# Side-chain swaps in a minibinder against a bacterial DUF2007 protein

The target was a bacterial DUF2007 domain-containing protein. Its site was mostly helical, with aromatic and aliphatic side chains bordered by polar and acidic ones.

Target sequence: MPICPNCKYEYVKGIKKCPDCGAELVDELPPEFILNEADWVVVYTTAFDYEAEMLKGNLESAGISATILSQKDSNFPTPGDLSIIKLLVKKEDAESAVTFLNEFKKSLESENEEDETE

Starting binder, 65 residues: QEEEIMPLRRTIRKIRRILRKLARNGEEDSREYRIYLRLYRLLQRILRRLIRELRRRMRRMRRNQ

Co-folded model of the target and the binder:
């Protein structure tokens, strides 16, 4: 299970670098050093509030409990990284959530934006 | 914050197209239609809020000049 050694958040399998600080994720940390609850993992990150709320609502419609965590970490300005919003699900739901989110985003991407004739 | 408005409008349009396709196929009673309709309404509320916040910010900036 990938965990950021700096931020101490647990992420879904497949993420190699922390989206917050850029550190390479490690396979293990002792449980007392993990900031998100042991039962919850980050499945998606975004800079946009609407996207986090939309994806949370979509997961909940599929019966997957989800929560949003926004990180307010700017003691100093950081180039290109002002706020990262995390979407978390229970660890047992993580694989299903990632699959569901990927399919949902593919459905949205398949819609043609050029069809605006009315 | 205001940089969210254009991507949000695009997403709403995509969801509206999905809803129209489902309605044409007679699927207005489906679980899929209900999910997208709920998302459509949620995103419209968010968009209205963002537009109101943008207007208030523009008023404050004008006063501070």

The binder faced the site with two helices. Each mutant was compared with the parent sequence, meaning the best design up to that point. All structures and outcomes were computed predictions, untested by experiment.

## 1. Binder position 14

Swapping lysine 14 to histidine was predicted to impair binding severely. The lysine had lain against target Leu108 and Glu111, and the mutant could not be placed reliably. Histidine probably lacked the reach and charge to suit that pair.

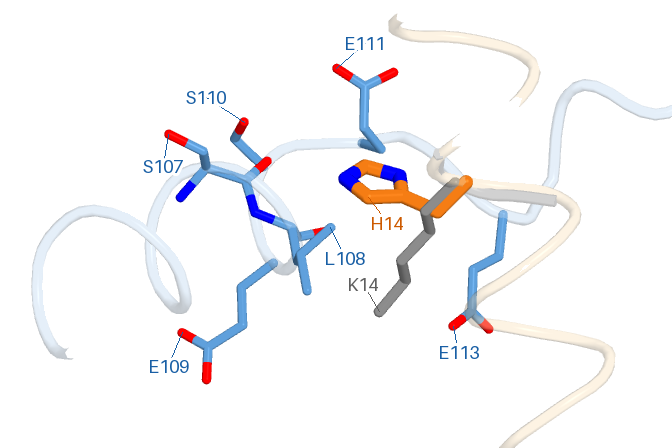
Lysine 14 (old side chain, gray) to histidine (new, orange), near target Leu108 and Glu111 (blue). The close-ups each come from a single predicted structure, whose polar contacts are dashed; the discussion ignores those that don't recur across predictions.

## 2. Binder position 17

Arginine 17 to methionine scored far below the parent sequence. Arginine had hydrogen-bonded to the backbone of target Asn112. Methionine's side chain cannot donate such a bond, which may explain why no convincing complex emerged.

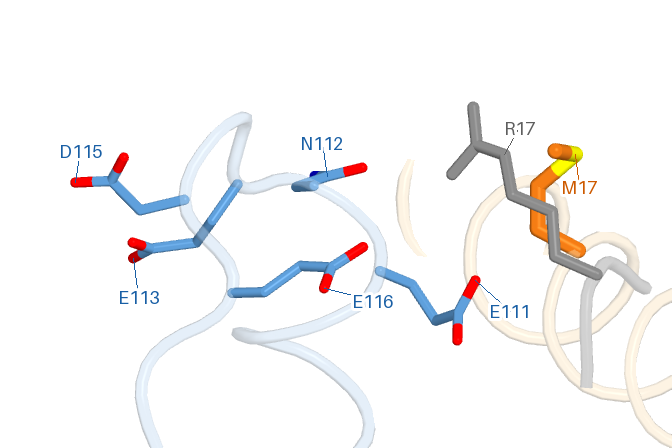
Arginine 17 to methionine, near target Glu111, Asn112 and Glu113.

## 3. Binder position 46

Isoleucine 46 to leucine was far inferior by the score. Isoleucine had rested on target Tyr50 and Glu53, whereas the mutant's placement was uncertain. Since the two residues are isomers, side-chain shape probably mattered.

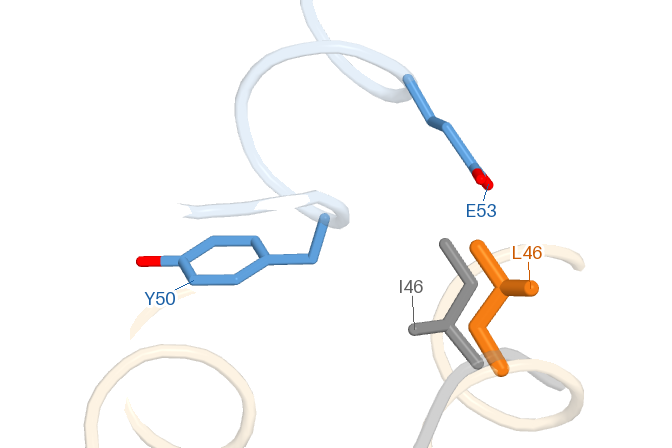
Isoleucine 46 to leucine, beside target Tyr50 and Glu53.

## 4. Binder positions 4, 14 and 43

Glutamate 4 to glycine, lysine 14 to isoleucine and leucine 43 to methionine were together predicted to be very harmful. Glu4 had touched target Phe48 and Tyr50 and bonded to the Asp49 backbone, Lys14 had met target Leu108 and Glu111, and Leu43 target Met54. No dependable model resulted, and the effects were inseparable.

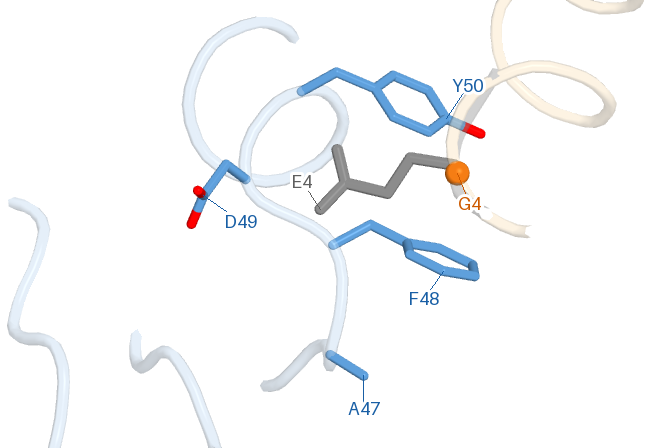
Glutamate 4 to glycine, near target Phe48, Asp49 and Tyr50.

## 5. Binder positions 3 and 8

With glutamate 3 to arginine and leucine 8 to arginine, the mutant scored far below the parent sequence. Glu3 had only grazed target Phe48, while Leu8 had leaned on target Tyr50. Bulky, charged groups may have crowded these rings, though the mutant's geometry was unresolved.

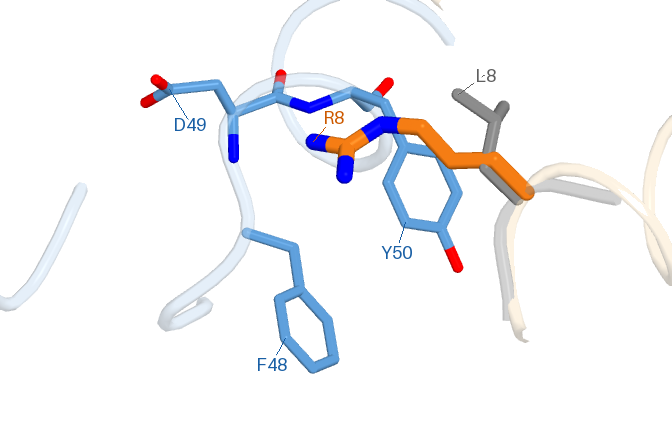
Leucine 8 to arginine, near target Phe48 and Tyr50.

## 6. Binder positions 15 and 21

Isoleucine 15 to leucine with lysine 21 to arginine was predicted to improve binding. Ile15 had scarcely reached target Met54 and Leu108, but Leu15 settled against Leu108. Arg21 kept the salt bridge to target Glu111. Better hydrophobic packing was a plausible cause, although neither swap was tested alone. Both were carried forward.

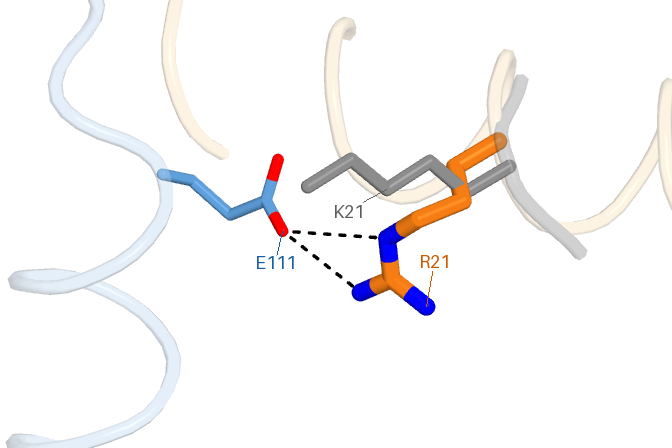
Lysine 21 to arginine, beside target Glu111.

## 7. Binder positions 8, 21 and 39

Combining leucine 8 to asparagine, arginine 21 to glutamine and leucine 39 to asparagine gave a far inferior score. Leu8 had contacted target Tyr50, Arg21 target Glu111, and Leu39 target Gly57, Asn58 and Phe104. Losing hydrophobic surface and a salt bridge together could explain the lack of a credible complex.

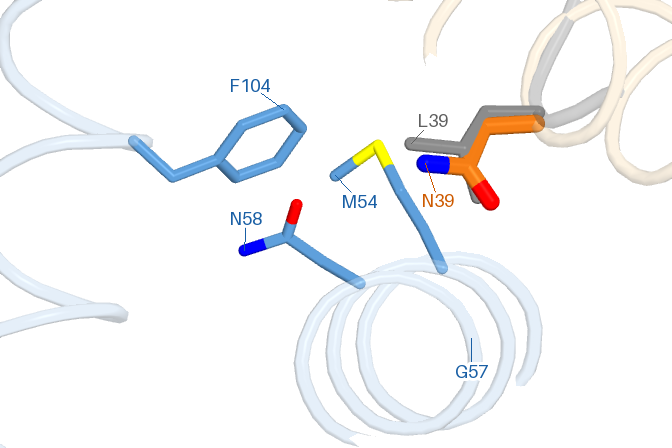
Leucine 39 to asparagine, among target Met54, Asn58 and Phe104.

## 8. Binder position 38

Arginine 38 to aspartate was predicted to impair binding greatly. The binder lost its well-defined placement, although arginine had only brushed target Ser61. The contacts did not explain this result.

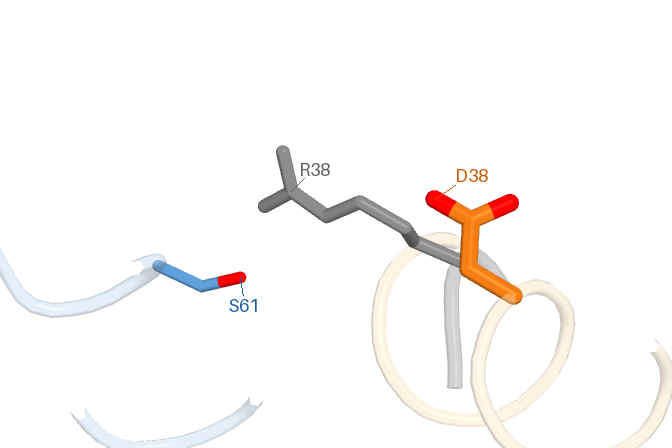
Arginine 38 to aspartate, beside target Ser61.

## 9. Binder positions 39 and 50

Leucine 39 to threonine with leucine 50 to methionine scored below the parent sequence. Position 39 traded packing against target Gly57, Asn58 and Phe104 for contact with Met54 and a hydrogen bond to Asn58. Binder Ile35 gained target Phe100, while binder position 50 still had no lasting partner. The gains apparently did not repay the lost packing.

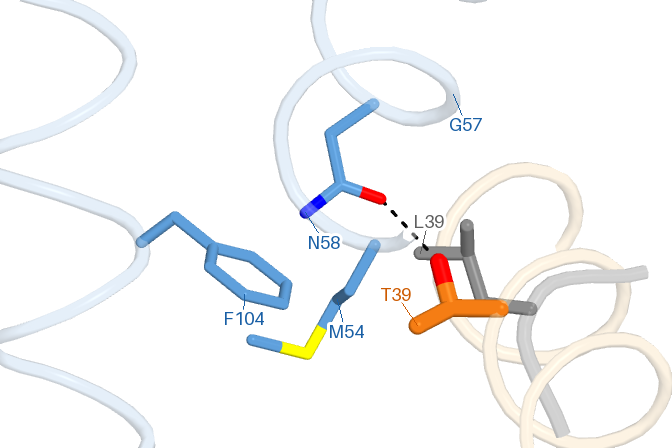
Leucine 39 to threonine, among target Met54, Asn58 and Phe104.

## 10. Binder positions 8, 39 and 50

Leucine 8 to alanine, leucine 39 to threonine and leucine 50 to methionine together scored far above the parent sequence. Binder Ala8 still touched target Tyr50, now joined by binder Met50. Thr39 bonded to target Asn58 while contacting both Met54 and Phe104. Binder Thr11 gained target Leu108, Leu15 gained target Phe104, and Arg31 bonded to the target's Ala62 backbone, though Pro7 lost target Phe48.

Only Ala8 distinguished this mutant from the previous one, so it made the difference in this background. A smaller side chain may have let both helices seat more closely. All three swaps were kept.

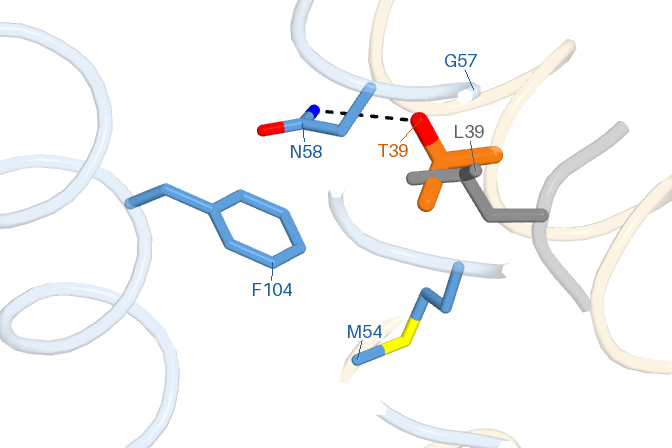
Leucine 39 to threonine, with target Met54, Asn58 and Phe104.

## 11. Binder positions 7 and 25

Proline 7 to methionine with asparagine 25 to glutamine was predicted to be harmless, scoring about level. Met7 touched target Phe48 as well as Tyr50, and position 25 stayed uninvolved. Binder Glu4 escaped the like charge of target Asp49, but its backbone bond to target Tyr50 disappeared, as did binder Leu43's contact there. These changes perhaps cancelled, and neither swap was kept.

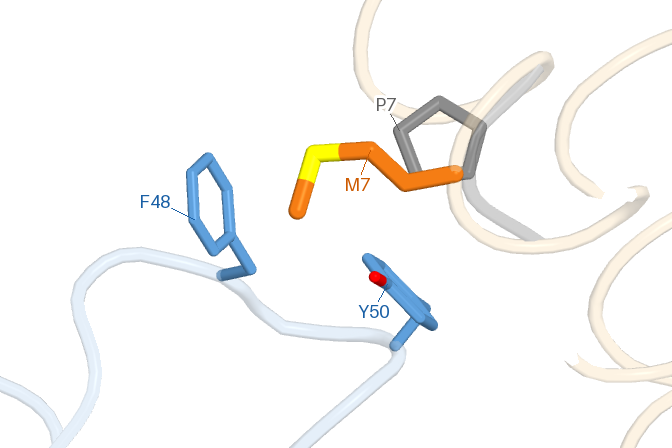
Proline 7 to methionine, beside target Phe48 and Tyr50.

## 12. Binder positions 7, 18 and 35

The mutant carrying proline 7 to isoleucine, isoleucine 18 to leucine and isoleucine 35 to tyrosine was far inferior by the score. Ile7 added target Phe48, and Leu18 lost target Ser107. Tyr35 left target Ala62 but reached Phe104 and bonded to Asn58. Binder Thr11 and Arg31 lost target Leu108 and Ala62, respectively, suggesting that the new contacts came at the expense of overall fit.

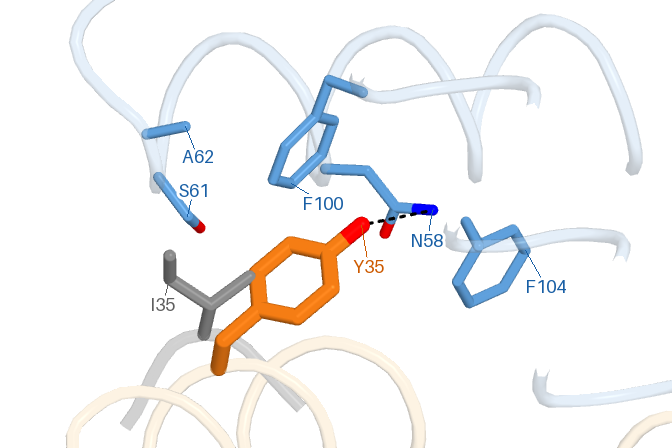
Isoleucine 35 to tyrosine, among target Asn58, Ser61, Phe100 and Phe104.

## 13. Binder positions 11 and 35

Threonine 11 to asparagine plus isoleucine 35 to tryptophan was predicted to be very harmful. Thr11 had sat against target Met54 and Leu108, and Ile35 against target Ser61, Ala62 and Phe100. No trustworthy arrangement emerged; added polarity at 11 or bulk at 35 could have been responsible.

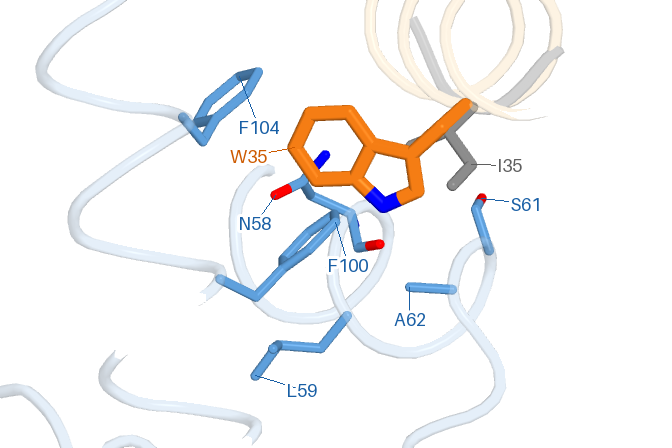
Isoleucine 35 to tryptophan, near target Ser61, Ala62 and Phe100.

## 14. Binder positions 15 and 36

Leucine 15 to asparagine with tyrosine 36 to arginine scored far below the parent sequence. Both original residues had covered target Phe104, with Leu15 also touching target Leu108 and Tyr36 bonding to target Ser107. The binding mode became uncertain, probably because polar replacements suited this greasy patch poorly.

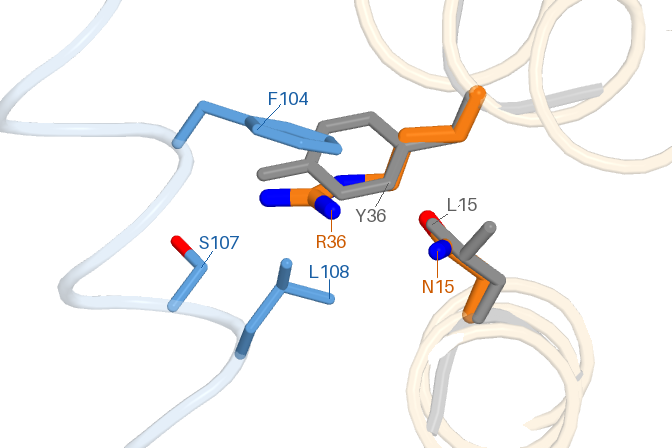
Leucine 15 to asparagine and tyrosine 36 to arginine, near target Phe104, Ser107 and Leu108.

## 15. Binder positions 7, 38 and 39

Together, proline 7 to methionine, arginine 38 to aspartate and threonine 39 to leucine were predicted to impair binding sharply. Pro7 had met target Tyr50, and Arg38 target Ser61. Leucine could not reproduce Thr39's hydrogen bond to target Asn58, but without a reliable structure or separate swaps, the cause remained open.

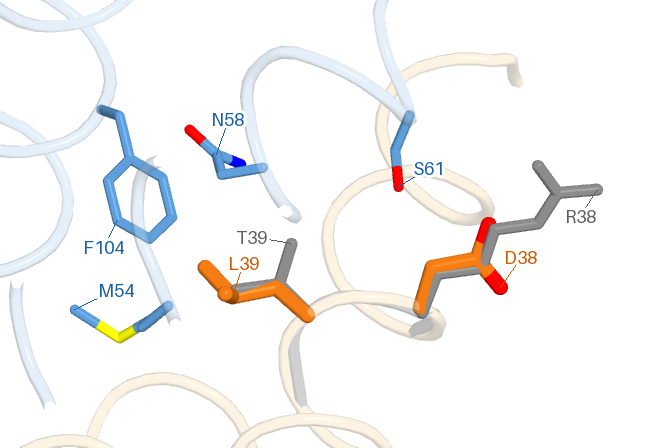
Threonine 39 to leucine and arginine 38 to aspartate, near target Asn58, Ser61 and Phe104.

## 16. Binder positions 17 and 35

Arginine 17 to glutamine and isoleucine 35 to threonine produced a far inferior score. Arg17 had bonded to the backbone of target Glu111, and Ile35 had lain against target Ser61, Ala62 and Phe100. Shorter reach or reduced hydrophobic surface might explain the poorly defined complex.

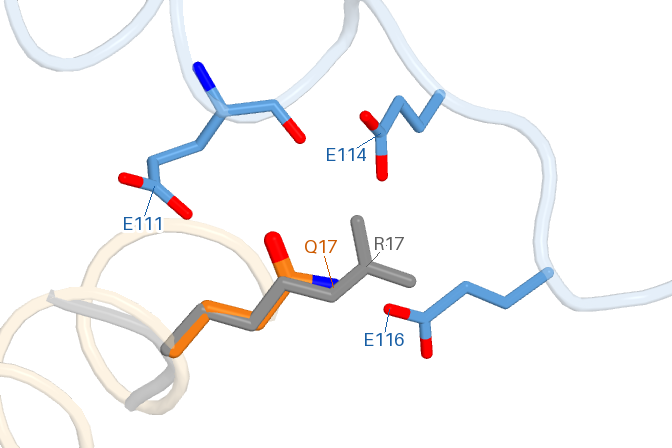
Arginine 17 to glutamine, near target Glu111, Glu114 and Glu116.

## 17. Binder position 38

Arginine 38 to aspartate, alone, was predicted to be helpful and was kept. Aspartate preserved the contact with target Ser61 and added a hydrogen bond to it. Mutants 8 and 15 had paired this swap with binder Leu39 and fared badly, so its benefit may have depended on neighbouring Thr39.

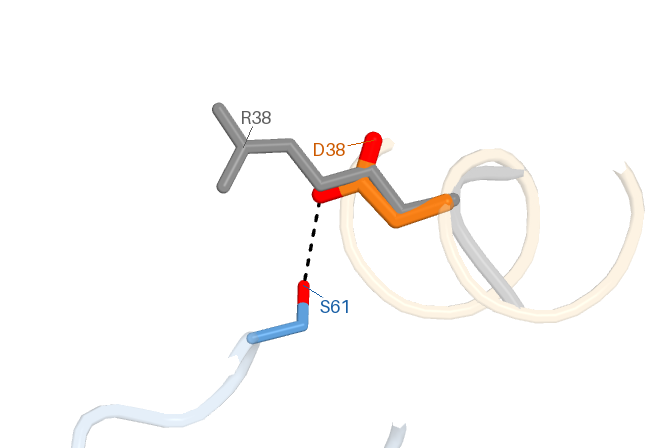
Arginine 38 to aspartate, next to target Ser61.

## 18. Binder positions 15 and 18

Leucine 15 to arginine with isoleucine 18 to alanine scored far below the parent sequence. Leu15 had engaged target Phe104 and Leu108, and Ile18 target Ser107 and Glu111. The mutant found no clear placement, plausibly because it put charge on a hydrophobic patch and removed adjacent packing.

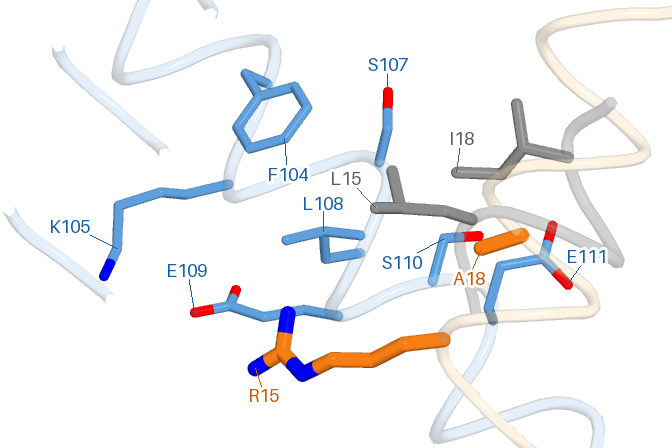
Leucine 15 to arginine and isoleucine 18 to alanine, near target Phe104, Leu108 and Glu111.

## 19. Binder positions 11, 36 and 49

Threonine 11 to phenylalanine, tyrosine 36 to tryptophan and arginine 49 to asparagine were jointly predicted to be very harmful. The swaps enlarged the residue facing target Met54 and Leu108, removed the hydroxyl bonded to target Ser107, and eliminated a salt bridge to target Glu53. The model was too uncertain to distinguish these effects.

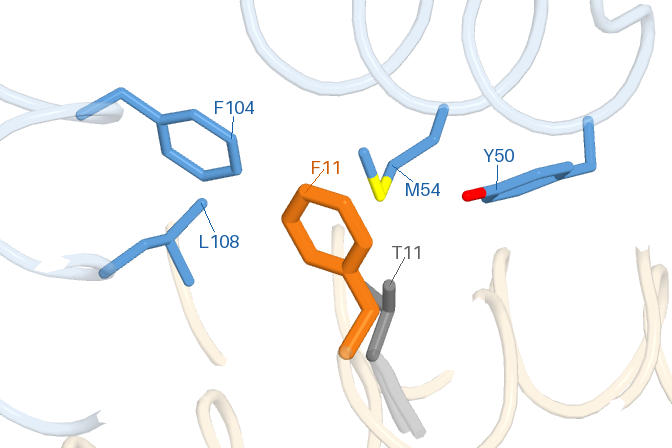
Threonine 11 to phenylalanine, among target Tyr50, Met54, Phe104 and Leu108.

## Best design and predicted preferences

Mutant 17 was best overall and scored far above the start. It carried Ala8, Leu15, Arg21, Asp38, Thr39 and Met50.

Final sequence: QEEEIMPARRTIRKLRRILRRLARNGEEDSREYRIYLDTYRLLQRILRRMIRELRRRMRRMRRNQ

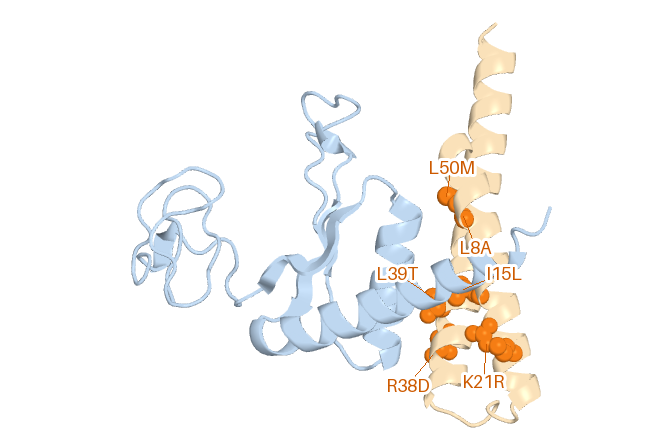
The final complex, with the target pale blue, the binder pale orange and side chains differing from the start as orange spheres.

The predictions favored close, largely hydrophobic packing: a small Ala8 with Leu43, Ile46 and Met50 around target Tyr50, and binder Thr11, Leu15, Tyr36 and Thr39 across target Met54, Phe104 and Leu108. Branched Ile18 and Ile35 flanked this core on the binder.

Around it, they favored hydrogen bonds from binder Tyr36, Asp38 and Thr39 to target Ser107, Ser61 and Asn58, respectively. Long, positive side chains suited the acidic edges, with binder Lys14, Arg17 and Arg21 near target Glu111, and binder Arg49 opposite target Glu53.

They disfavored binder His14, Met17 and Leu46, along with combinations that made position 15 polar or put aromatic bulk at 11 or 35. Context also mattered: Thr39 was part of a gain only alongside Ala8, and Asp38 helped only once Ala8, Thr39 and Met50 were in place.